# Mutants of a nanobody against a MarR family regulator

The target is a MarR family transcriptional regulator from Rhodobacterales.

Target sequence: MNPAPDALGRLIFEVLRTAAALDERGAELVAPLGLTPARWQVLSTLEFLESPETVSGLARRLSLTRQSVQRVVNDLEAAGLVEMRDNPSDRRARLATPTTSGRKLAQDADALRRPWTVELAQGLNDEQLRIAVECLAKLRNRLDGARQMPPEGFQPFRDKLGET

Starting nanobody, numbered sequentially along the chain: QVQLQESGGGLVQPGGSLRLSCAASGLTSSRYDNSWYRQAPGKERELVATTSFEGGTTQYADSVKGRFTISRDNAKNTVSLQMNSLKPEDTAVYYCNLVKTGFFNTGYYWGQGTQVTVSS

Predicted structure:
Amino acid sequence: MNPAPDALGRLIFEVLRTAAALDERGAELVAPLGLTPARWQVLSTLEFLESPETVSGLARRLSLTRQSVQRVVNDLEAAGLVEMRDNPSDRRARLATPTTSGRKLAQDADALRRPWTVELAQGLNDEQLRIAVECLAKLRNRLDGARQMPPEGFQPFRDKLGET
Amino acid sequence: QVQLQESGGGLVQPGGSLRLSCAASGLTSSRYDNSWYRQAPGKERELVATTSFEGGTTQYADSVKGRFTISRDNAKNTVSLQMNSLKPEDTAVYYCNLVKTGFFNTGYYWGQGTQVTVSS
Repeated sequence: MNPAPDALGRLIFEVLRTAAALDERGAELVAPLGLTPARWQVLSTLEFLESPETVSGLARRLSLTRQSVQRVVNDLEAAGLVEMRDNPSDRRARLATPTTSGRKLAQDADALRRPWTVELAQGLNDEQLRIAVECLAKLRNRLDGARQMPPEGFQPFRDKLGET
Repeated sequence: QVQLQESGGGLVQPGGSLRLSCAASGLTSSRYDNSWYRQAPGKERELVATTSFEGGTTQYADSVKGRFTISRDNAKNTVSLQMNSLKPEDTAVYYCNLVKTGFFNTGYYWGQGTQVTVSS
């Protein structure tokens, strides 16, 4: 038996409004560092990865267009936060890596983010969050049209044994 | 880049023991979860044991509880699986898994697998 159509529609609109609010508040959070949400995401992703990455790879990871990521990477390079290197595997797809200043800035942004997300979590519990993530992951998989096989070993929810 | 190398697999008789080890290189911190998975021929890969970064909390599949022990050495970025009282049903390729979580990203890393065969 399928859930009522209104219930799914209400969830979808709540997701859209929440995403917009998170983008707006995130932009306010990192603006003092000279970052936009897109620059923050790209720089933070490069800092997280412990190897260089192509613009196309970043775009796939962040669900952003290659054109948008290229513009952001160019801006970060011009600001001395990212450097581009030759790619021995593909001479047309240069590799991005953060500079020392870029790593520091990503860490500073994460330091601002931590208390903000602690505040956002007030009134929420682990059960609520677990159920919400599971539901949204199922919807995302259906919207992709065919089951996407993530990079080998991607199992974000079913790898836990329900343990404490 | 993060790389995982398993060792310690082999052939053992029922009731015997093996100790698997997984060494991680290319990591800059110990903020990650480690797990062991296994896959028998024709079956889906299943979670065997996991240990979290926070406090070293450990969890086990019901089929191995009391017989297997997961442990990790954060200084060496090594996770081990002590497997006692082995049964033919434990025969599988065992894979080391590492999950690294950041605010915008989750990284999943796998070893190549090591064969464990429990047979008389």

All structures are modelled, and every effect on binding is a prediction rather than a measurement.

## Gly26Phe/Leu27Arg/Thr57Tyr

Binder Gly26 and Leu27 in CDR1 graze target Glu50, while Thr57 in CDR2 makes no steady contact. Carrying these mutations, the binder is predicted to bind like the starting design, which remains the running best.

Phe26 packs against target Glu50. Arg27 forms a salt bridge with it and hydrogen-bonds to the backbone of target Glu47 and Leu49, but approaches the like-charged target Arg103. Binder Thr28 loses its hold on Glu50 as the pose shifts, so gains and losses may cancel.

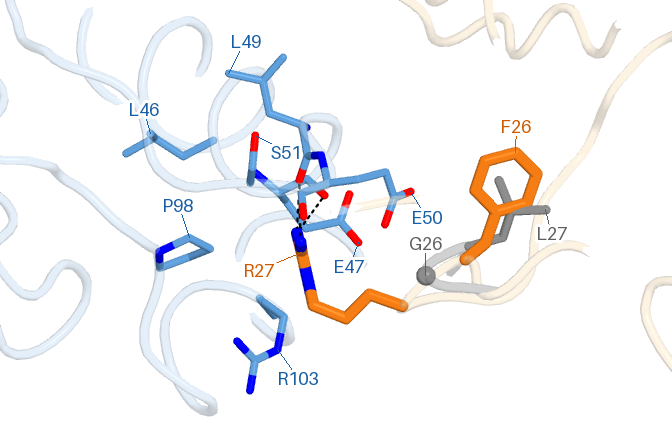
Leu27Arg and Gly26Phe near target Glu47, Leu49, Glu50 and Arg103, with the old binder laid onto the new pose (old side chains gray, new orange, target blue). Each close-up shows one of several predicted models, with close polar atoms joined by dashes; the discussion ignores those that don't recur across predictions.

## Thr50Ile/Gly102Glu

Binder Thr50 in CDR2 has no steady contact, and Gly102 in CDR3 brushes target Phe48. Swap in this pair and the nanobody ends up a weaker binder in the model, so neither is kept.

Ile50 stays off the target. Glu102 packs against target Phe48 but brings a negative charge close to target Glu47, and that repulsion is a plausible cause.

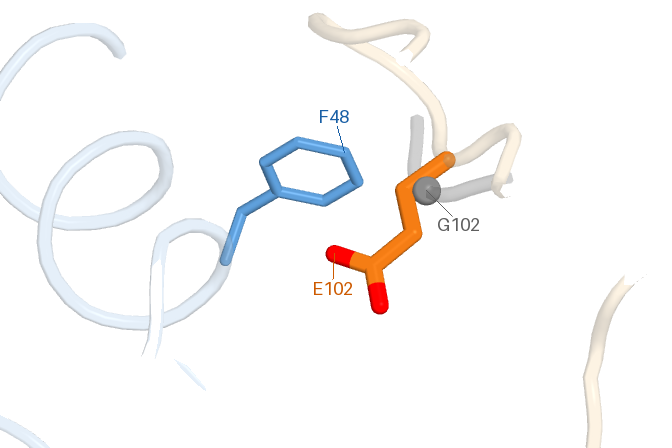
Gly102Glu with target Phe48.

## Gly102Asn/Thr106Tyr/Gly107Ala

All three original CDR3 residues lie only lightly against target Phe48. Predicted engagement of the target intensifies, and this mutant becomes the running best.

Asn102 hydrogen-bonds to the backbone of target Ser44, and both it and Ala107 pack against Phe48, which Tyr106 only skims. In the shifted pose, binder Arg31 and Glu54 form salt bridges with target Glu47 and Arg114, respectively. A neutral amide may suit position 102 by bonding without repelling Glu47, and replacing glycines may stiffen the loop, though no mutation is isolated.

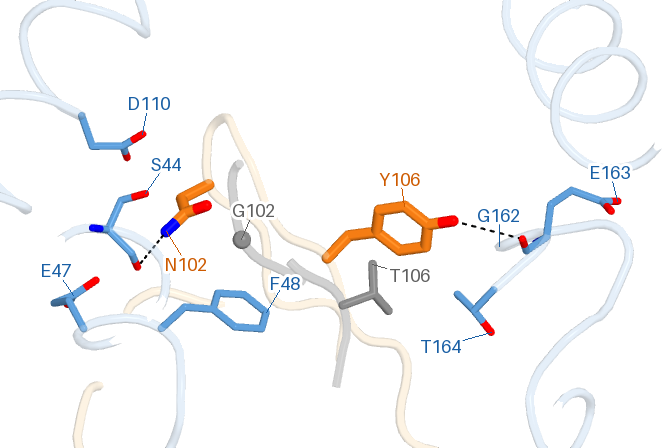
Gly102Asn and Thr106Tyr with target Ser44, Glu47 and Phe48.

## Phe53His/Tyr106Lys/Tyr108Ile

Binder Phe53 in CDR2 rests on target Arg114, while Tyr106 and Tyr108 in CDR3 graze target Phe48 and Phe157, respectively. Against the running best, this mutant likely ties on predicted binding and is set aside.

His53 and Ile108 have no steady contact, and Lys106 remains marginal. Binder Arg31 loses its salt bridge to target Glu47, while binder Asn102 and Phe104 gain contact with target Ser44. The three original aromatic rings appear to contribute little.

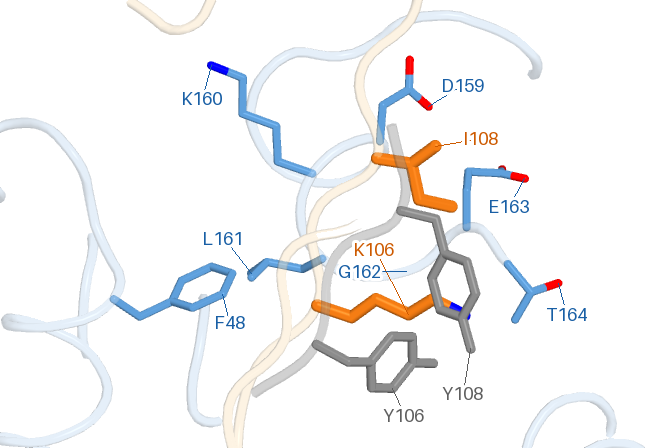
Tyr108Ile and Tyr106Lys with target Phe48 and the stretch from Asp159 to Thr164.

## Asn34Met/Glu54Phe/Thr58Leu

Binder Glu54 in CDR2 packs against target Arg114 and forms a salt bridge with it, whereas Asn34 in CDR1 and Thr58 in CDR2 lack steady contacts. The model flags this mutant as probably tighter than the running best, which it replaces.

Phe54 keeps the packing without the charge pair, and binder Arg31 loses its bridge to target Glu47. An aromatic face can lie favorably along an arginine, which may outweigh an exposed salt bridge. Met34 and Leu58 stay off the target but could contribute indirectly.

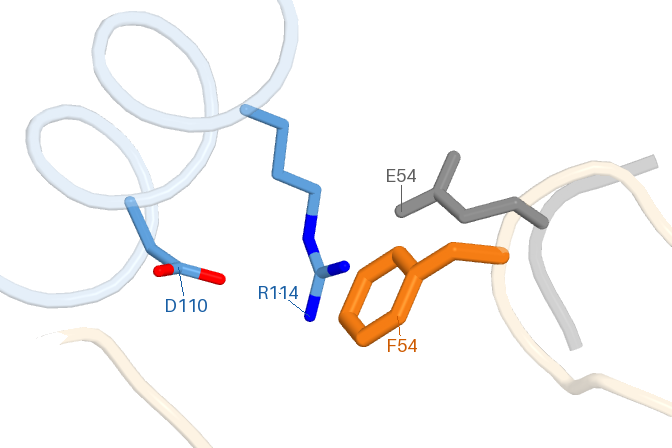
Glu54Phe with target Asp110 and Arg114.

## Asn102Tyr/Phe104Leu/Tyr108Phe

In CDR3, Asn102 hydrogen-bonds to the backbone of target Ser44, Phe104 packs against target Trp40 and Gln41, and Tyr108 brushes target Gly153 and Phe154. After these mutations, the binder shows a large loss in predicted affinity, and they are dropped.

No reliable pose emerges, so new contacts cannot be assigned. Crowding at 102 or the missing ring at 104 could be responsible.

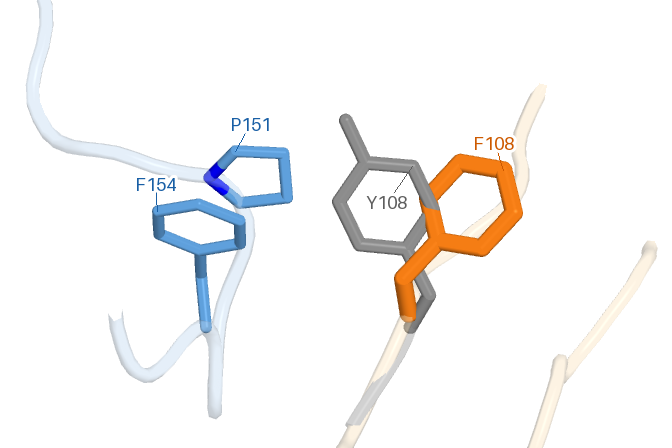
Tyr108Phe near target Pro151 and Phe154, with the mutant laid onto the earlier design's pose.

## Leu27Tyr/Thr101Ile/Asn102Glu

Binder Leu27 grazes target Glu50, Thr101 in CDR3 grazes target Phe48 and Arg114, and Asn102 bonds to the backbone of target Ser44. Carrying these mutations, the binder is predicted to bind far worse, and the running best stands.

The model again cannot place the nanobody with confidence. Glutamate lacks the hydrogen-bond donor of asparagine and may repel target Glu47, as suggested for the earlier Glu102 mutant, but the other mutations may share the blame.

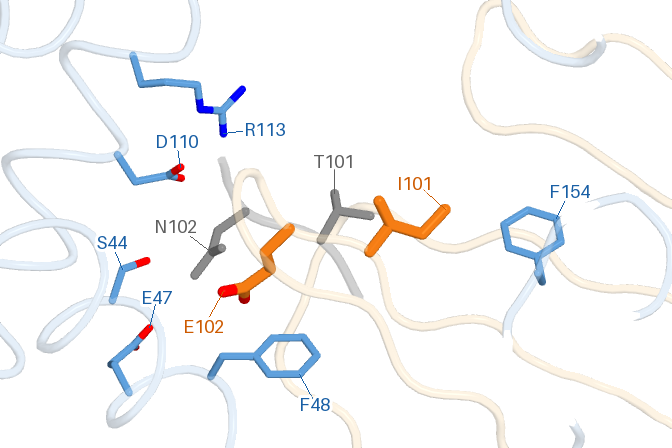
Asn102Glu and Thr101Ile with target Ser44, Glu47, Phe48 and Asp110.

## Phe53Tyr/Gly55Asp

Neither CDR2 residue steadily touches the target in the running best. Swap in this pair and the nanobody ends up a stronger binder in the model, so both are carried forward.

Tyr53 and Asp55 also stay off the target. Elsewhere, binder Thr28 gains packing against target Glu50, and binder Phe103 reaches target Leu22. The effect may be indirect, since no contact at the mutated positions explains it.

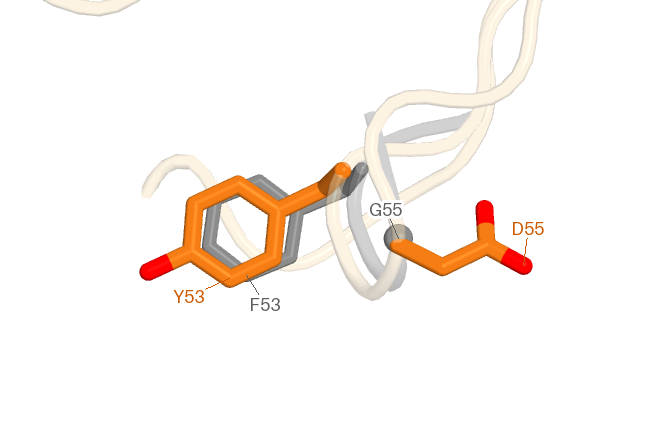
Phe53Tyr and Gly55Asp, with no target residue close enough to draw.

## Phe54Asp/Leu58Thr/Asn102Ser

Binder Phe54 lies on target Arg114, Leu58 has no steady contact, and Asn102 bonds to the backbone of target Ser44. Predicted engagement wanes sharply, and the mutant is discarded.

Asp54 loses Arg114, and Ser102 packs against target Phe48 without the backbone bond, perhaps being too short to make it. Binder Arg31 and Phe103 slip off target Gln107 and Leu22, respectively. These losses probably add up.

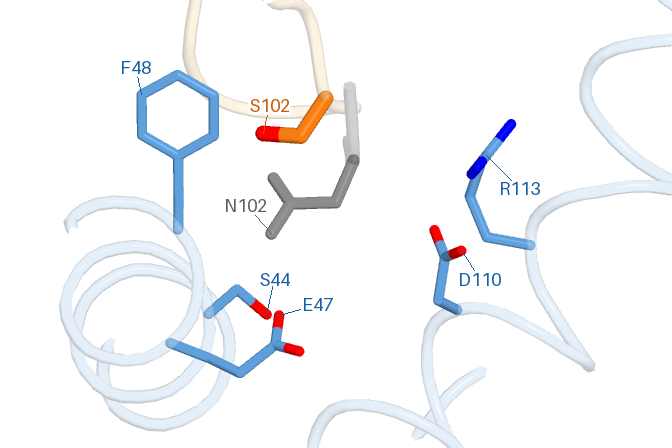
Asn102Ser with target Ser44, Glu47 and Phe48.

## Arg31Ile/Lys100Arg/Phe104Asn

Binder Arg31 in CDR1 packs against target Gln107 and pairs with target Asp110, though near the like-charged target Arg114. In CDR3, Lys100 packs against target Phe48, bonds to its backbone and pairs with target Glu50, while Phe104 lies on target Trp40 and Gln41. Against the running best, this mutant likely loses by a wide margin on predicted binding and is not kept.

Ile31 hardly reaches the target, and Arg100 retains Phe48 but not the salt bridge. Asn104 hydrogen-bonds to target Ser44 but leaves Trp40. The new bond apparently cannot repay the lost charge pairs and aromatic packing.

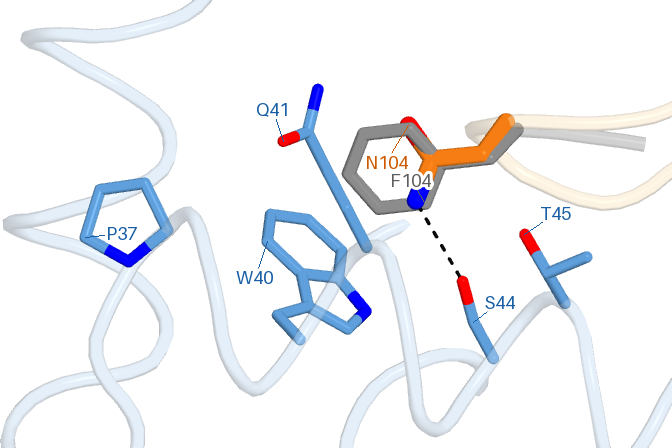
Phe104Asn with target Trp40, Gln41 and Ser44.

## Phe54Asp/Phe104Thr/Ala107Trp

Binder Phe54 packs against target Arg114, Phe104 against target Trp40 and Gln41, and Ala107 against target Phe48. The model flags this mutant as probably much looser than the running best, which is retained.

Asp54 now forms a salt bridge with Arg114, Trp107 stays on Phe48, and Thr104 hydrogen-bonds to target Thr45 but loses Trp40. Polar bonds again seem a poor exchange for aromatic rings, although the bulk of Trp107 may also matter.

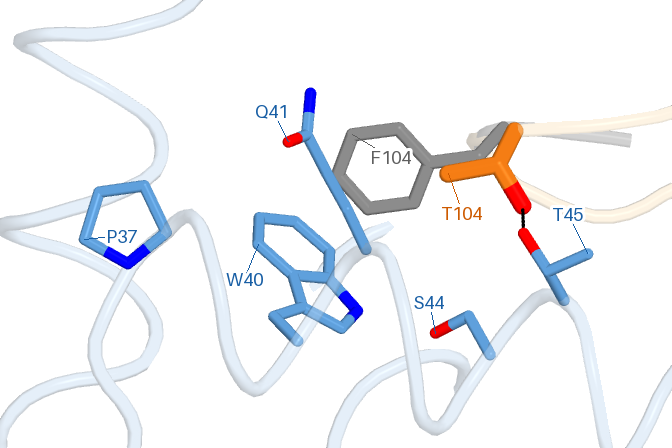
Phe104Thr with target Trp40, Gln41 and Thr45.

## Arg31Ala/Asn105Phe

Binder Arg31 contacts target Gln107 and Asp110. Asn105 in CDR3 hydrogen-bonds to target Thr45 and Arg61 and packs against Thr45 and Phe48. After these mutations, predicted affinity falls far below that of the running best, so both are dropped.

Ala31 has no steady contact. Phe105 extends the packing to target Leu62, but its ring cannot replace the hydrogen bonds. The lost polar contacts at either position could explain the decline.

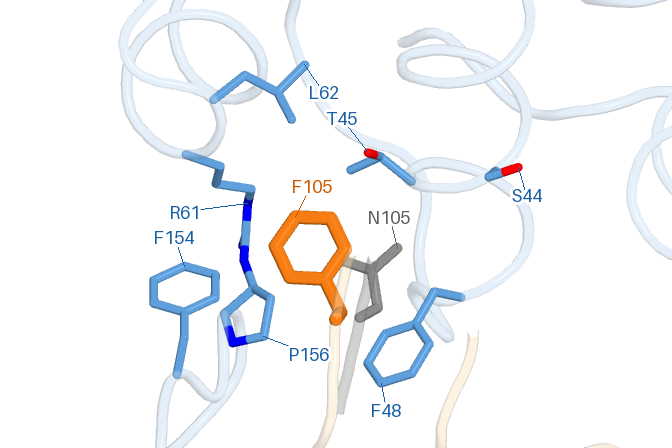
Asn105Phe with target Thr45, Phe48, Arg61 and Leu62.

## Tyr106Phe

Binder Tyr106 only skims target Phe48. Carrying this mutation, the binder is predicted to bind like the running best, and tyrosine stays.

Phe106 is equally peripheral, so the hydroxyl appears dispensable.

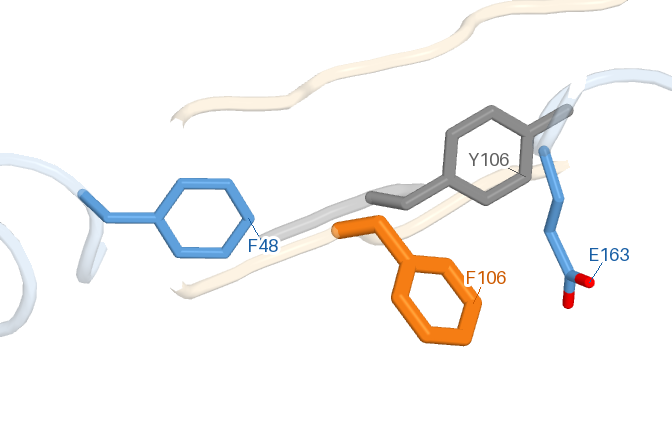
Tyr106Phe with target Phe48 and Glu163.

## Phe54Gly/Asn102Gly/Phe103Leu

Binder Phe54 contacts target Arg114, and Asn102 the backbone of target Ser44. Phe103 in CDR3 nestles among target Leu22, Trp40, Arg113, Trp116 and Thr117. Swap in these mutations and the nanobody ends up a much weaker binder in the model, so none is kept.

The glycines give up the Arg114 packing and the Ser44 bond. Leu103 reaches only Trp40 and Arg113, probably underfilling this largely hydrophobic pocket, and binder Arg31 also loses its partners.

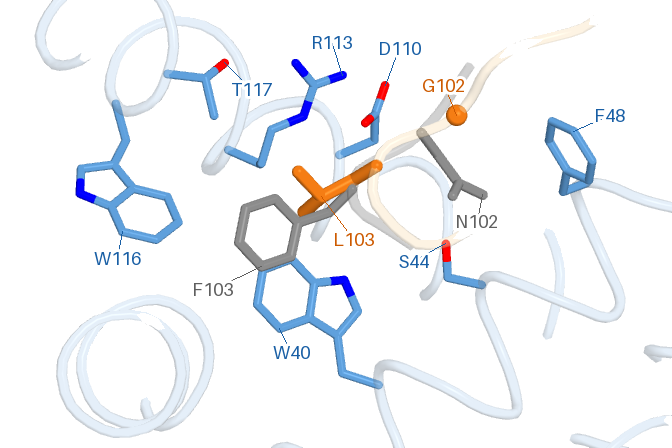
Phe103Leu and Asn102Gly with target Trp40, Ser44, Arg113, Trp116 and Thr117.

## Leu27Arg/Asn105Leu/Tyr106Ala

Binder Leu27 and Tyr106 graze target Glu50 and Phe48, respectively, while Asn105 hydrogen-bonds to target Thr45 and Arg61. Predicted engagement wanes steeply, leaving the running best unchanged.

Arg27 and Ala106 make only glancing contact, and binder Ser29 replaces Thr28 at Glu50. Leu105 packs against Thr45 and Phe48 without the hydrogen bonds. As with Phe105, this suggests that the site needs a polar group.

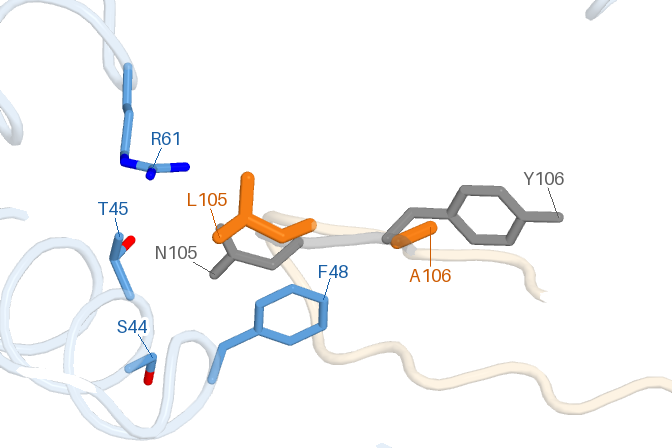
Asn105Leu and Tyr106Ala with target Thr45, Phe48 and Arg61.

## Tyr108Glu

Binder Tyr108 has no steady target contact in the running best. This mutant likely wins on predicted binding and is adopted.

Glu108 has no steady contact either. The gain belongs to this single mutation, but the contacts do not explain it.

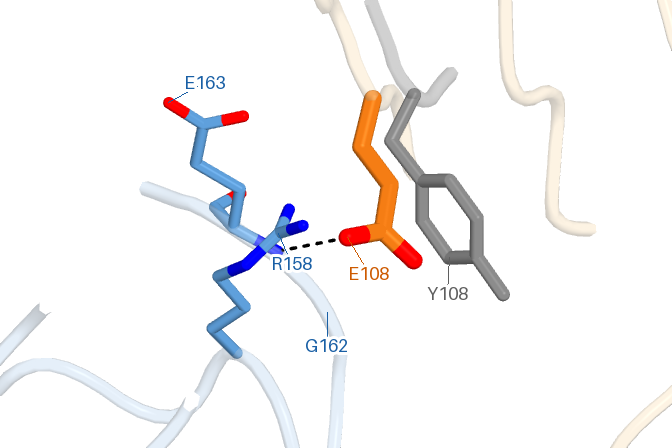
Tyr108Glu with target Arg158, Gly162 and Glu163.

## What the predictions favor

The best design combines Asn34Met/Phe53Tyr/Glu54Phe/Gly55Asp/Thr58Leu with Gly102Asn/Thr106Tyr/Gly107Ala/Tyr108Glu. It has a confidently modelled interface and is predicted to bind far better than the starting nanobody.

Final sequence: QVQLQESGGGLVQPGGSLRLSCAASGLTSSRYDMSWYRQAPGKERELVATTSYFDGTLQYADSVKGRFTISRDNAKNTVSLQMNSLKPEDTAVYYCNLVKTNFFNYAEYWGQGTQVTVSS

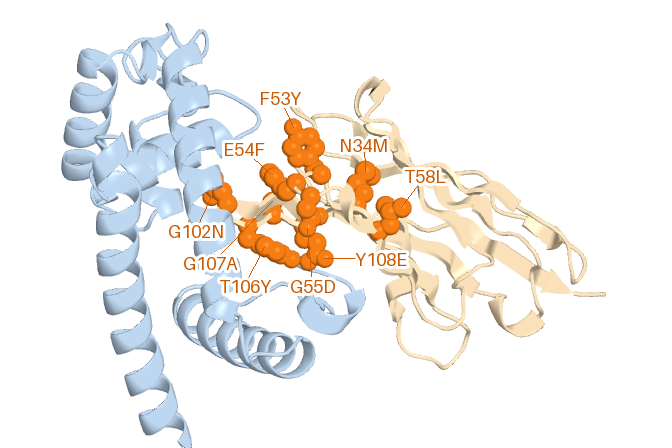
The final complex, with the target pale blue, the binder pale orange and side chains that differ from the start as orange spheres.

CDR3 carries most of the interface. The predictions favor aromatic rings at binder 103, in the pocket lined by target Leu22, Trp40, Arg113, Trp116 and Thr117, and at 104, against target Trp40 and Gln41. They favor neutral amides at 102, for the backbone of target Ser44, and at 105, for target Thr45 and Arg61. Binder Lys100 and Ala107 pack against target Phe48, Lys100 also pairs with target Glu50, and the backbone of binder Thr101 bonds to target Arg114.

Outside CDR3, the favored residues are Thr28 at target Glu50, Arg31 against target Gln107 and Phe54 on target Arg114. Binder position 106 tolerates variation, and glutamate is preferred over tyrosine at 108.

The predictions argue against an acid at 102, smaller side chains at 31, 54, 103 or 104, and hydrophobic replacements at 105. Most of these preferences are inferred from combined mutations, so the weight of each position remains uncertain.